The starting design is an antibody Fv modelled against a peptidase from Zooshikella, possibly just one domain of it. Every structure and binding effect here comes from computation rather than measurement.

Target: MKTTLIASLVSVLACSHVLAGTDLSPAQAKQLEEQGIIKPLAVLQAQALKTKPGEIIRSELEQDNSRYEYEFTIIDAQKAYWELEVNAQTGAVTKMELDD

Starting design: VH: EVKLVESGGGLGQPGGSLRLSCATSGFTMSYYDINWARQPPGKALEWLGFITSPVPGATTEYSASVKGRFTISRDNSQGILYLQMNTLRAEDSATYYCARDKHFAMAYWGQGTSVTVSS VL: DVLMTQTPLSLPVSLGDQASISCRFSQSLLYSNGRNRREWYLQKSGQSPKLLIYKVSNRFSGVPDRFSGSGSGTDFTLKISRVEAEDLGVYYCFQDHNSPSTFGGGTKLEIK

Numbering is sequential along each chain. Antibody residues carry HC (heavy chain) or LC (light chain), and all others belong to the target.

The HC lies along the strand running from Thr94 to Leu98. HC Tyr31 and HC Tyr32 rest against Leu98, HC Phe104 lies across this strand and its neighbour, and HC Arg100 pairs with Asp100. The LC meets an acidic patch that includes Glu62, Asp64, Glu71 and Glu85. Each candidate is made from the working design, the best so far, and compared with it.

What does HC Y32I + HC F104I do?

Prediction: The pair is expected to hurt badly, and no reliable pose emerges. HC Tyr32 had packed against Leu98 and hydrogen-bonded to its backbone and to Asp100, while HC Phe104 covered Glu83, Glu85, Lys95 and Glu97. Branched isoleucine may be a poor substitute for a flat ring, but neither replacement can be blamed alone.

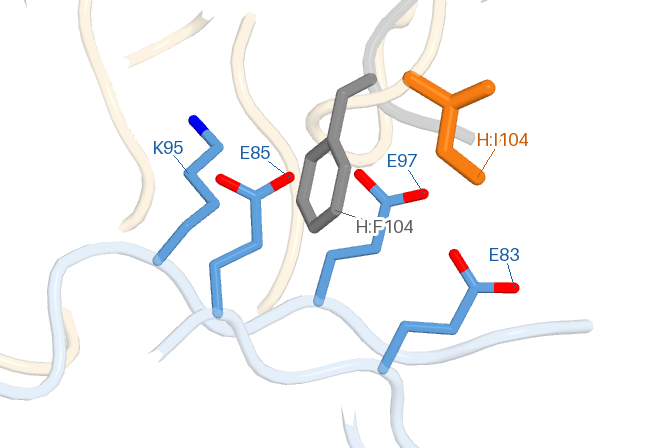
HC F104I, overlaid on the earlier pose, with Glu83, Glu85, Lys95 and Glu97; close-ups show old side chains in gray, new in orange and target residues in blue. The close-ups each come from a single predicted structure, whose polar contacts are dashed; a bond that most other predictions lack is treated as absent in the text.

How does HC F104L + LC R35M fare?

Prediction: It scores far below the working design, with no dependable placement. Methionine removes a positive charge that sat near Lys95, which looks harmless on paper. Suspicion therefore falls on losing the HC Phe104 ring, though this candidate does not isolate it.

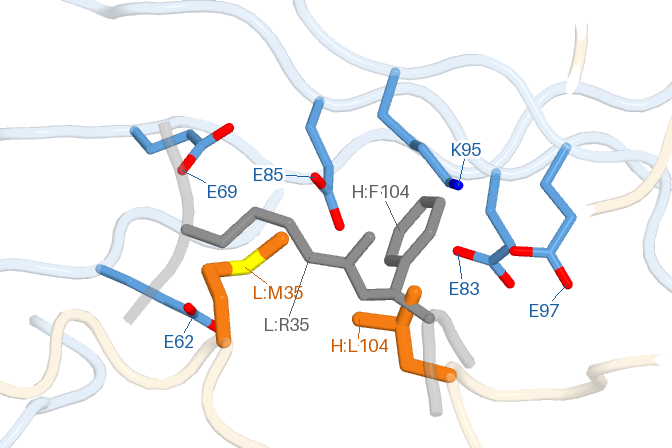
HC F104L + LC R35M with Glu62, Glu69, Glu83, Glu85, Lys95 and Glu97.

What follows from HC S53D?

Prediction: Predicted affinity falls steeply and the pose becomes uncertain. The serine in CDR-H2 had hydrogen-bonded to the Met96 backbone. Aspartate may bring a charge that is costly to bury against this strand.

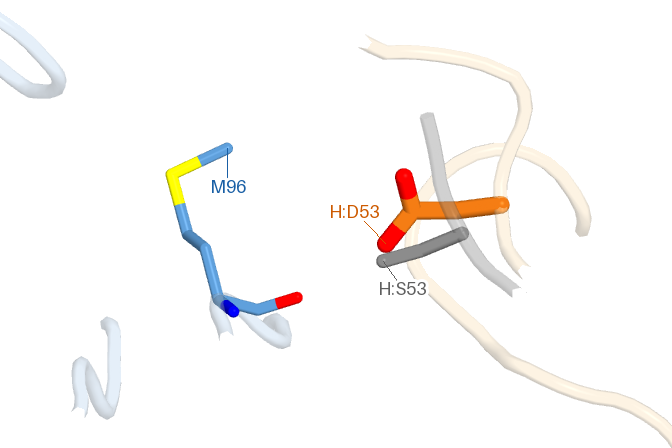
HC S53D, overlaid on the earlier pose, with Met96.

What about HC P56L, in the same loop?

Prediction: This replacement is predicted to be advantageous and enters the working design. Proline only grazed Val93 and Thr94, whereas leucine packs against Val93 and Lys95. The added nonpolar contact probably explains the gain. The bond from HC Ser53 to Met96 disappears, so it was evidently not essential.

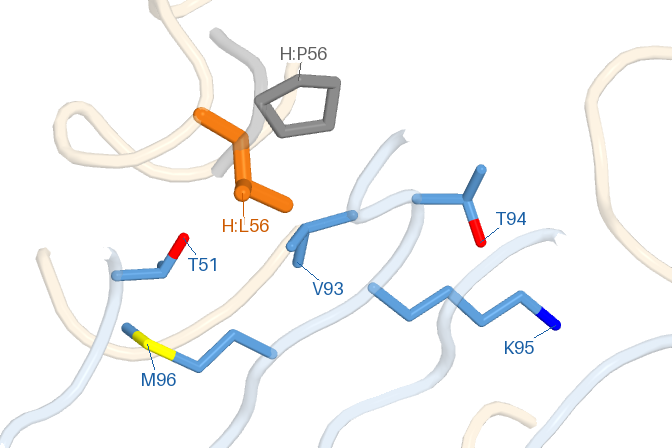
HC P56L with Val93, Thr94, Lys95 and Met96.

How does HC S53T + LC H97Q compare?

Prediction: It scores above the working design, and both replacements are carried forward. Threonine, like the serine before it, only brushes Met96. Glutamine gives up the histidine's hydrogen bond and packing with Asp64. Meanwhile LC Tyr31 gains a bond to the Asp64 backbone and packs against Arg67, and the LC Gly34 backbone bonds to Arg67. CDR-L1 may be settling more favorably, but the credit cannot be divided.

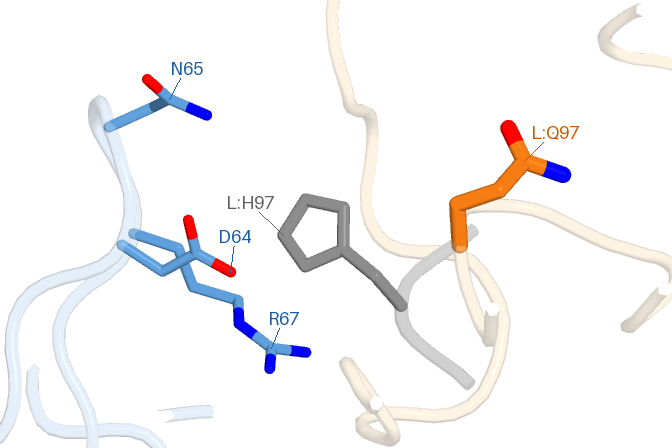
LC H97Q with Asp64, Asn65 and Arg67.

What happens when HC Y32F removes a hydroxyl?

Prediction: The replacement is predicted to be tolerated, with no clear gain, so tyrosine stays. Phenylalanine loses the hydrogen bonds to Leu98 and Asp100 but still packs against Glu97 and Leu98, and now against Asp100. The ring seems to matter more than its hydroxyl.

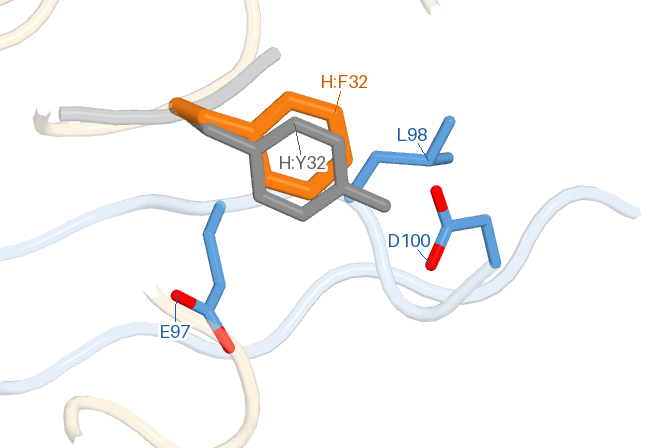
HC Y32F with Glu97, Leu98 and Asp100.

What does the added methyl of LC G34A do?

Prediction: Predicted affinity holds about level, and the working design keeps glycine. The backbone bond to Arg67 gives way to packing against Thr94, while LC Tyr31 loses its bond to Asp64. These small gains and losses may cancel.

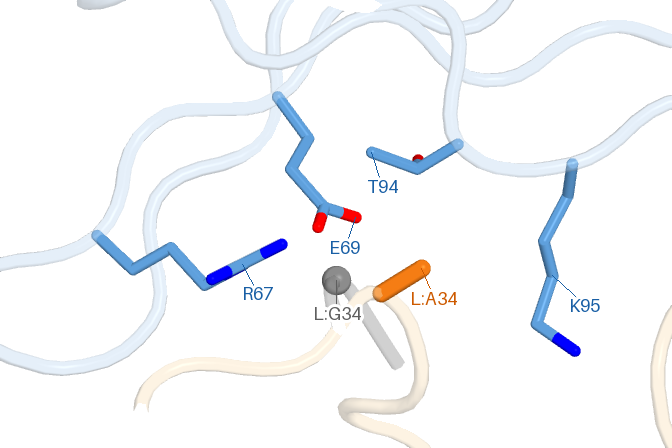
LC G34A with Arg67, Glu69, Thr94 and Lys95.

Where does HC Y31F + LC N36S land?

Prediction: It scores about even and is not adopted. Phenylalanine keeps the tyrosine's packing against Trp82 and Leu98 and its backbone bond to Leu98. Serine barely reaches Asp64, whereas asparagine bonded to it and packed against both it and Arg67. The pose shifts and other CDR-L1 contacts with these residues drop away, suggesting that this edge of the interface is adaptable.

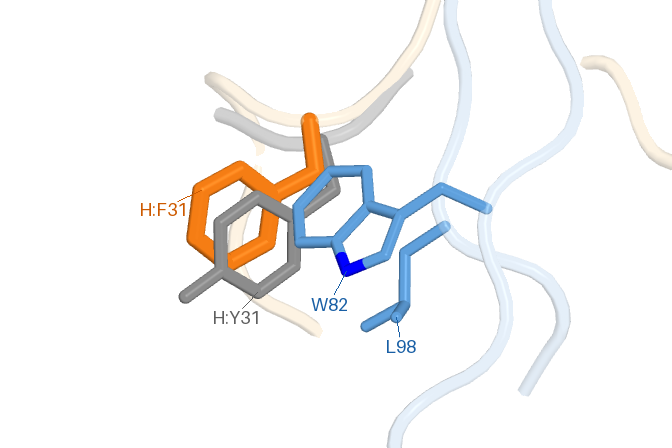
HC Y31F with Trp82 and Leu98.

What is the effect of HC V55F + LC K55L?

Prediction: The pair is predicted to weaken binding greatly and is set aside. Phenylalanine packs against Met96 as valine did. Leucine makes no lasting contact, whereas LC Lys55 had formed salt bridges with Glu71 and Glu85 and touched Met1. Losing that charge pairing is the likelier cause, although the bulkier HC residue could contribute.

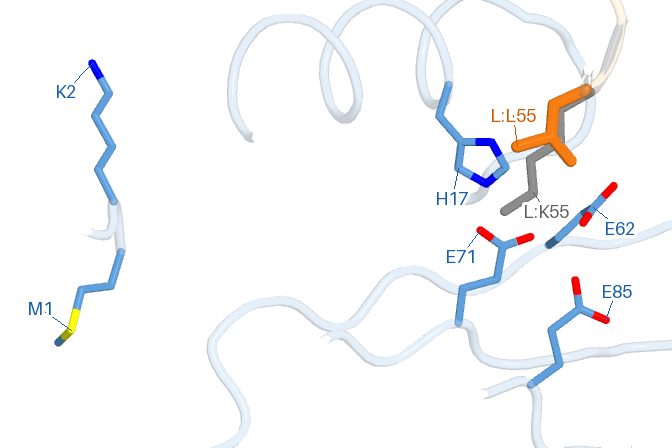
LC K55L with Met1, Glu62, Glu71 and Glu85.

How does LC Y31D fare?

Prediction: It is expected to make little difference, and tyrosine remains. Aspartate holds no contact, giving up backbone bonds to Asp64 and Arg67 and packing against Arg67. LC Arg35 trades its bond to Arg67 for a salt bridge with Glu85, which may compensate.

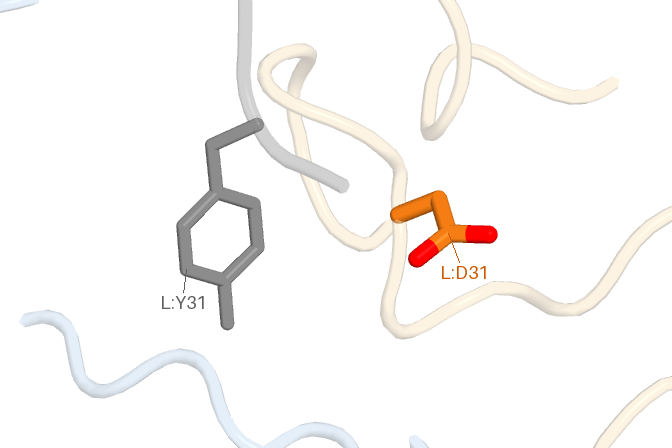
LC Y31D, with the old binder overlaid on the new pose and no target residue near enough to draw.

What comes of HC R100H?

Prediction: This replacement is predicted to be severely damaging. Arginine formed a salt bridge with the target's Asp100, while histidine, shorter and mostly uncharged, holds no target contact. HC Phe104 also loses touch with Leu84. With only one residue changed, the case for a long, positive side chain here is fairly direct.

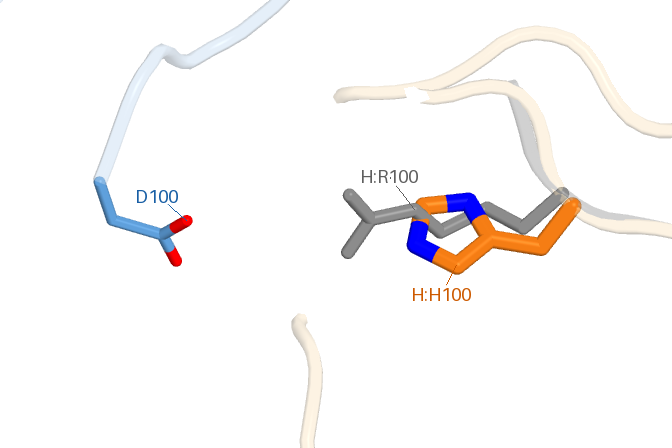
HC R100H with the target's Asp100.

What do the larger side chains of HC L56W + LC G34Y do?

Prediction: They are expected to hurt a great deal, and no trustworthy pose is found. HC Leu56 had fitted against Val93 and Lys95, and LC Gly34 had bonded to Arg67 through its backbone. Either ring could crowd a site that accepts something smaller.

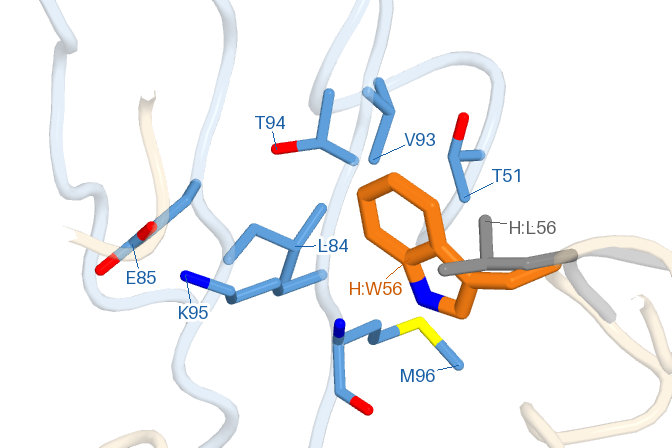
HC L56W, overlaid on the earlier pose, with Val93, Thr94, Lys95 and Met96.

How does HC Y32R + LC Y31K compare?

Prediction: Predicted affinity drops sharply, leaving the pose unresolved. The HC tyrosine had lain against Glu97 and Leu98, and the LC tyrosine against Arg67. Since LC Tyr31 could give way to aspartate, losing the HC ring is a plausible cause, though lysine might also be repelled by Arg67. An acidic target does not necessarily welcome positive charge everywhere.

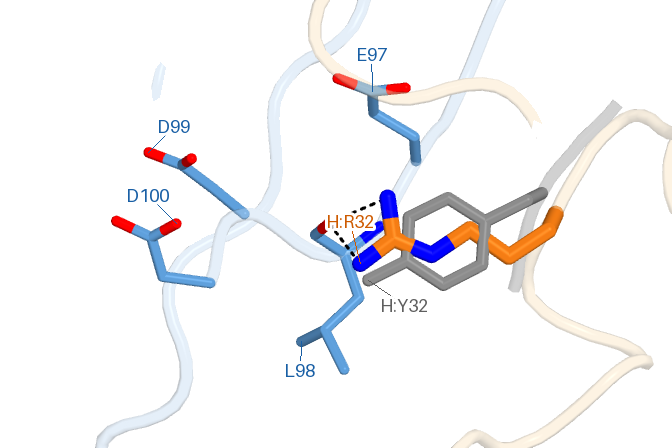
HC Y32R, overlaid on the earlier pose, with Glu97, Leu98, Asp99 and Asp100.

What results from HC T52Q + LC R37K?

Prediction: The pair is predicted to strengthen binding and joins the working design. LC Arg37, which began paired with Glu71 and Glu85, by now only skims Met1. Lysine forms salt bridges with Glu69 and Glu85. Glutamine lightly touches Thr94 where threonine had no stable contact, and HC Leu56 extends its packing to Met96. Renewed charge pairing is a likely contributor, but neither replacement is tested alone.

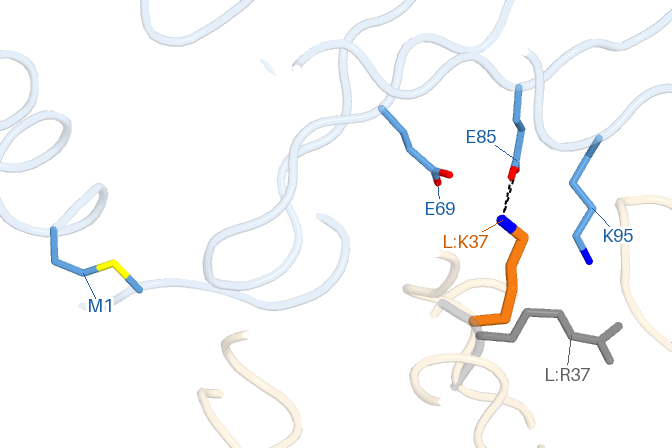
LC R37K with Met1, Glu69, Glu85 and Lys95.

What does HC F104S + LC L30D do?

Prediction: It scores below the working design and is not kept. Serine offers a hydrogen bond to Glu85 in place of the ring's broad packing over Glu83 to Glu85 and Lys95 to Glu97. Aspartate loses the leucine's faint contact with Asn65 and Ser66. HC Asp101 gains a salt bridge with Lys95, but the lost packing probably outweighs it.

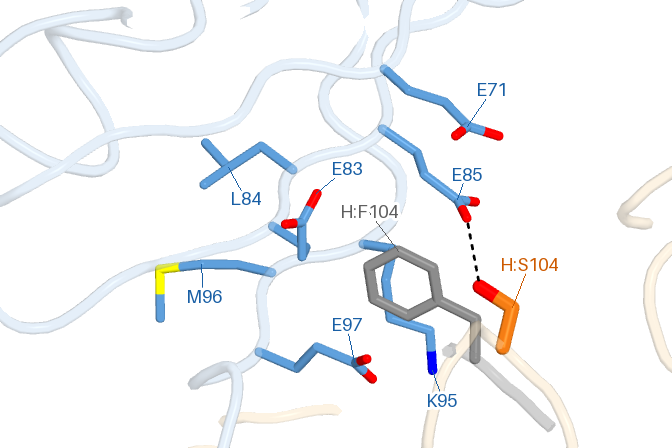
HC F104S with Glu83, Leu84, Glu85, Lys95, Met96 and Glu97.

The best design overall carries HC T52Q + HC S53T + HC P56L + LC R37K + LC H97Q. It scores far above the start, and its interface is modelled with confidence.

Final design: VH: EVKLVESGGGLGQPGGSLRLSCATSGFTMSYYDINWARQPPGKALEWLGFIQTPVLGATTEYSASVKGRFTISRDNSQGILYLQMNTLRAEDSATYYCARDKHFAMAYWGQGTSVTVSS VL: DVLMTQTPLSLPVSLGDQASISCRFSQSLLYSNGRNKREWYLQKSGQSPKLLIYKVSNRFSGVPDRFSGSGSGTDFTLKISRVEAEDLGVYYCFQDQNSPSTFGGGTKLEIK

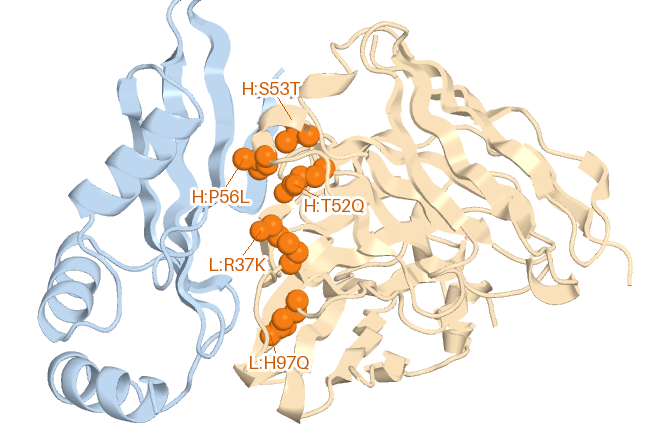
The final complex, with the target pale blue, the binder pale orange and side chains that differ from the start as orange spheres.

The predictions favor nonpolar cover along the target's strands: aromatic rings at HC 31 and HC 32 around Leu98, phenylalanine at HC 104, and leucine at HC 56 against Val93, Lys95 and Met96. The evidence for HC Phe104 is consistent but comes only from paired replacements. They also favor positive side chains that reach specific acids, with HC Arg100 on Asp100, LC Lys55 on Glu71 and Glu85, and LC Lys37 on Glu69 and Glu85. The tyrosine hydroxyls at HC 31 and HC 32 and the CDR-L1 contacts with Arg67 appear negotiable. The predictions argue against aspartate at HC 53, histidine at HC 100, non-aromatic residues at HC 32 or HC 104, a neutral residue at LC 55, and bulky rings at HC 56 and LC 34 together.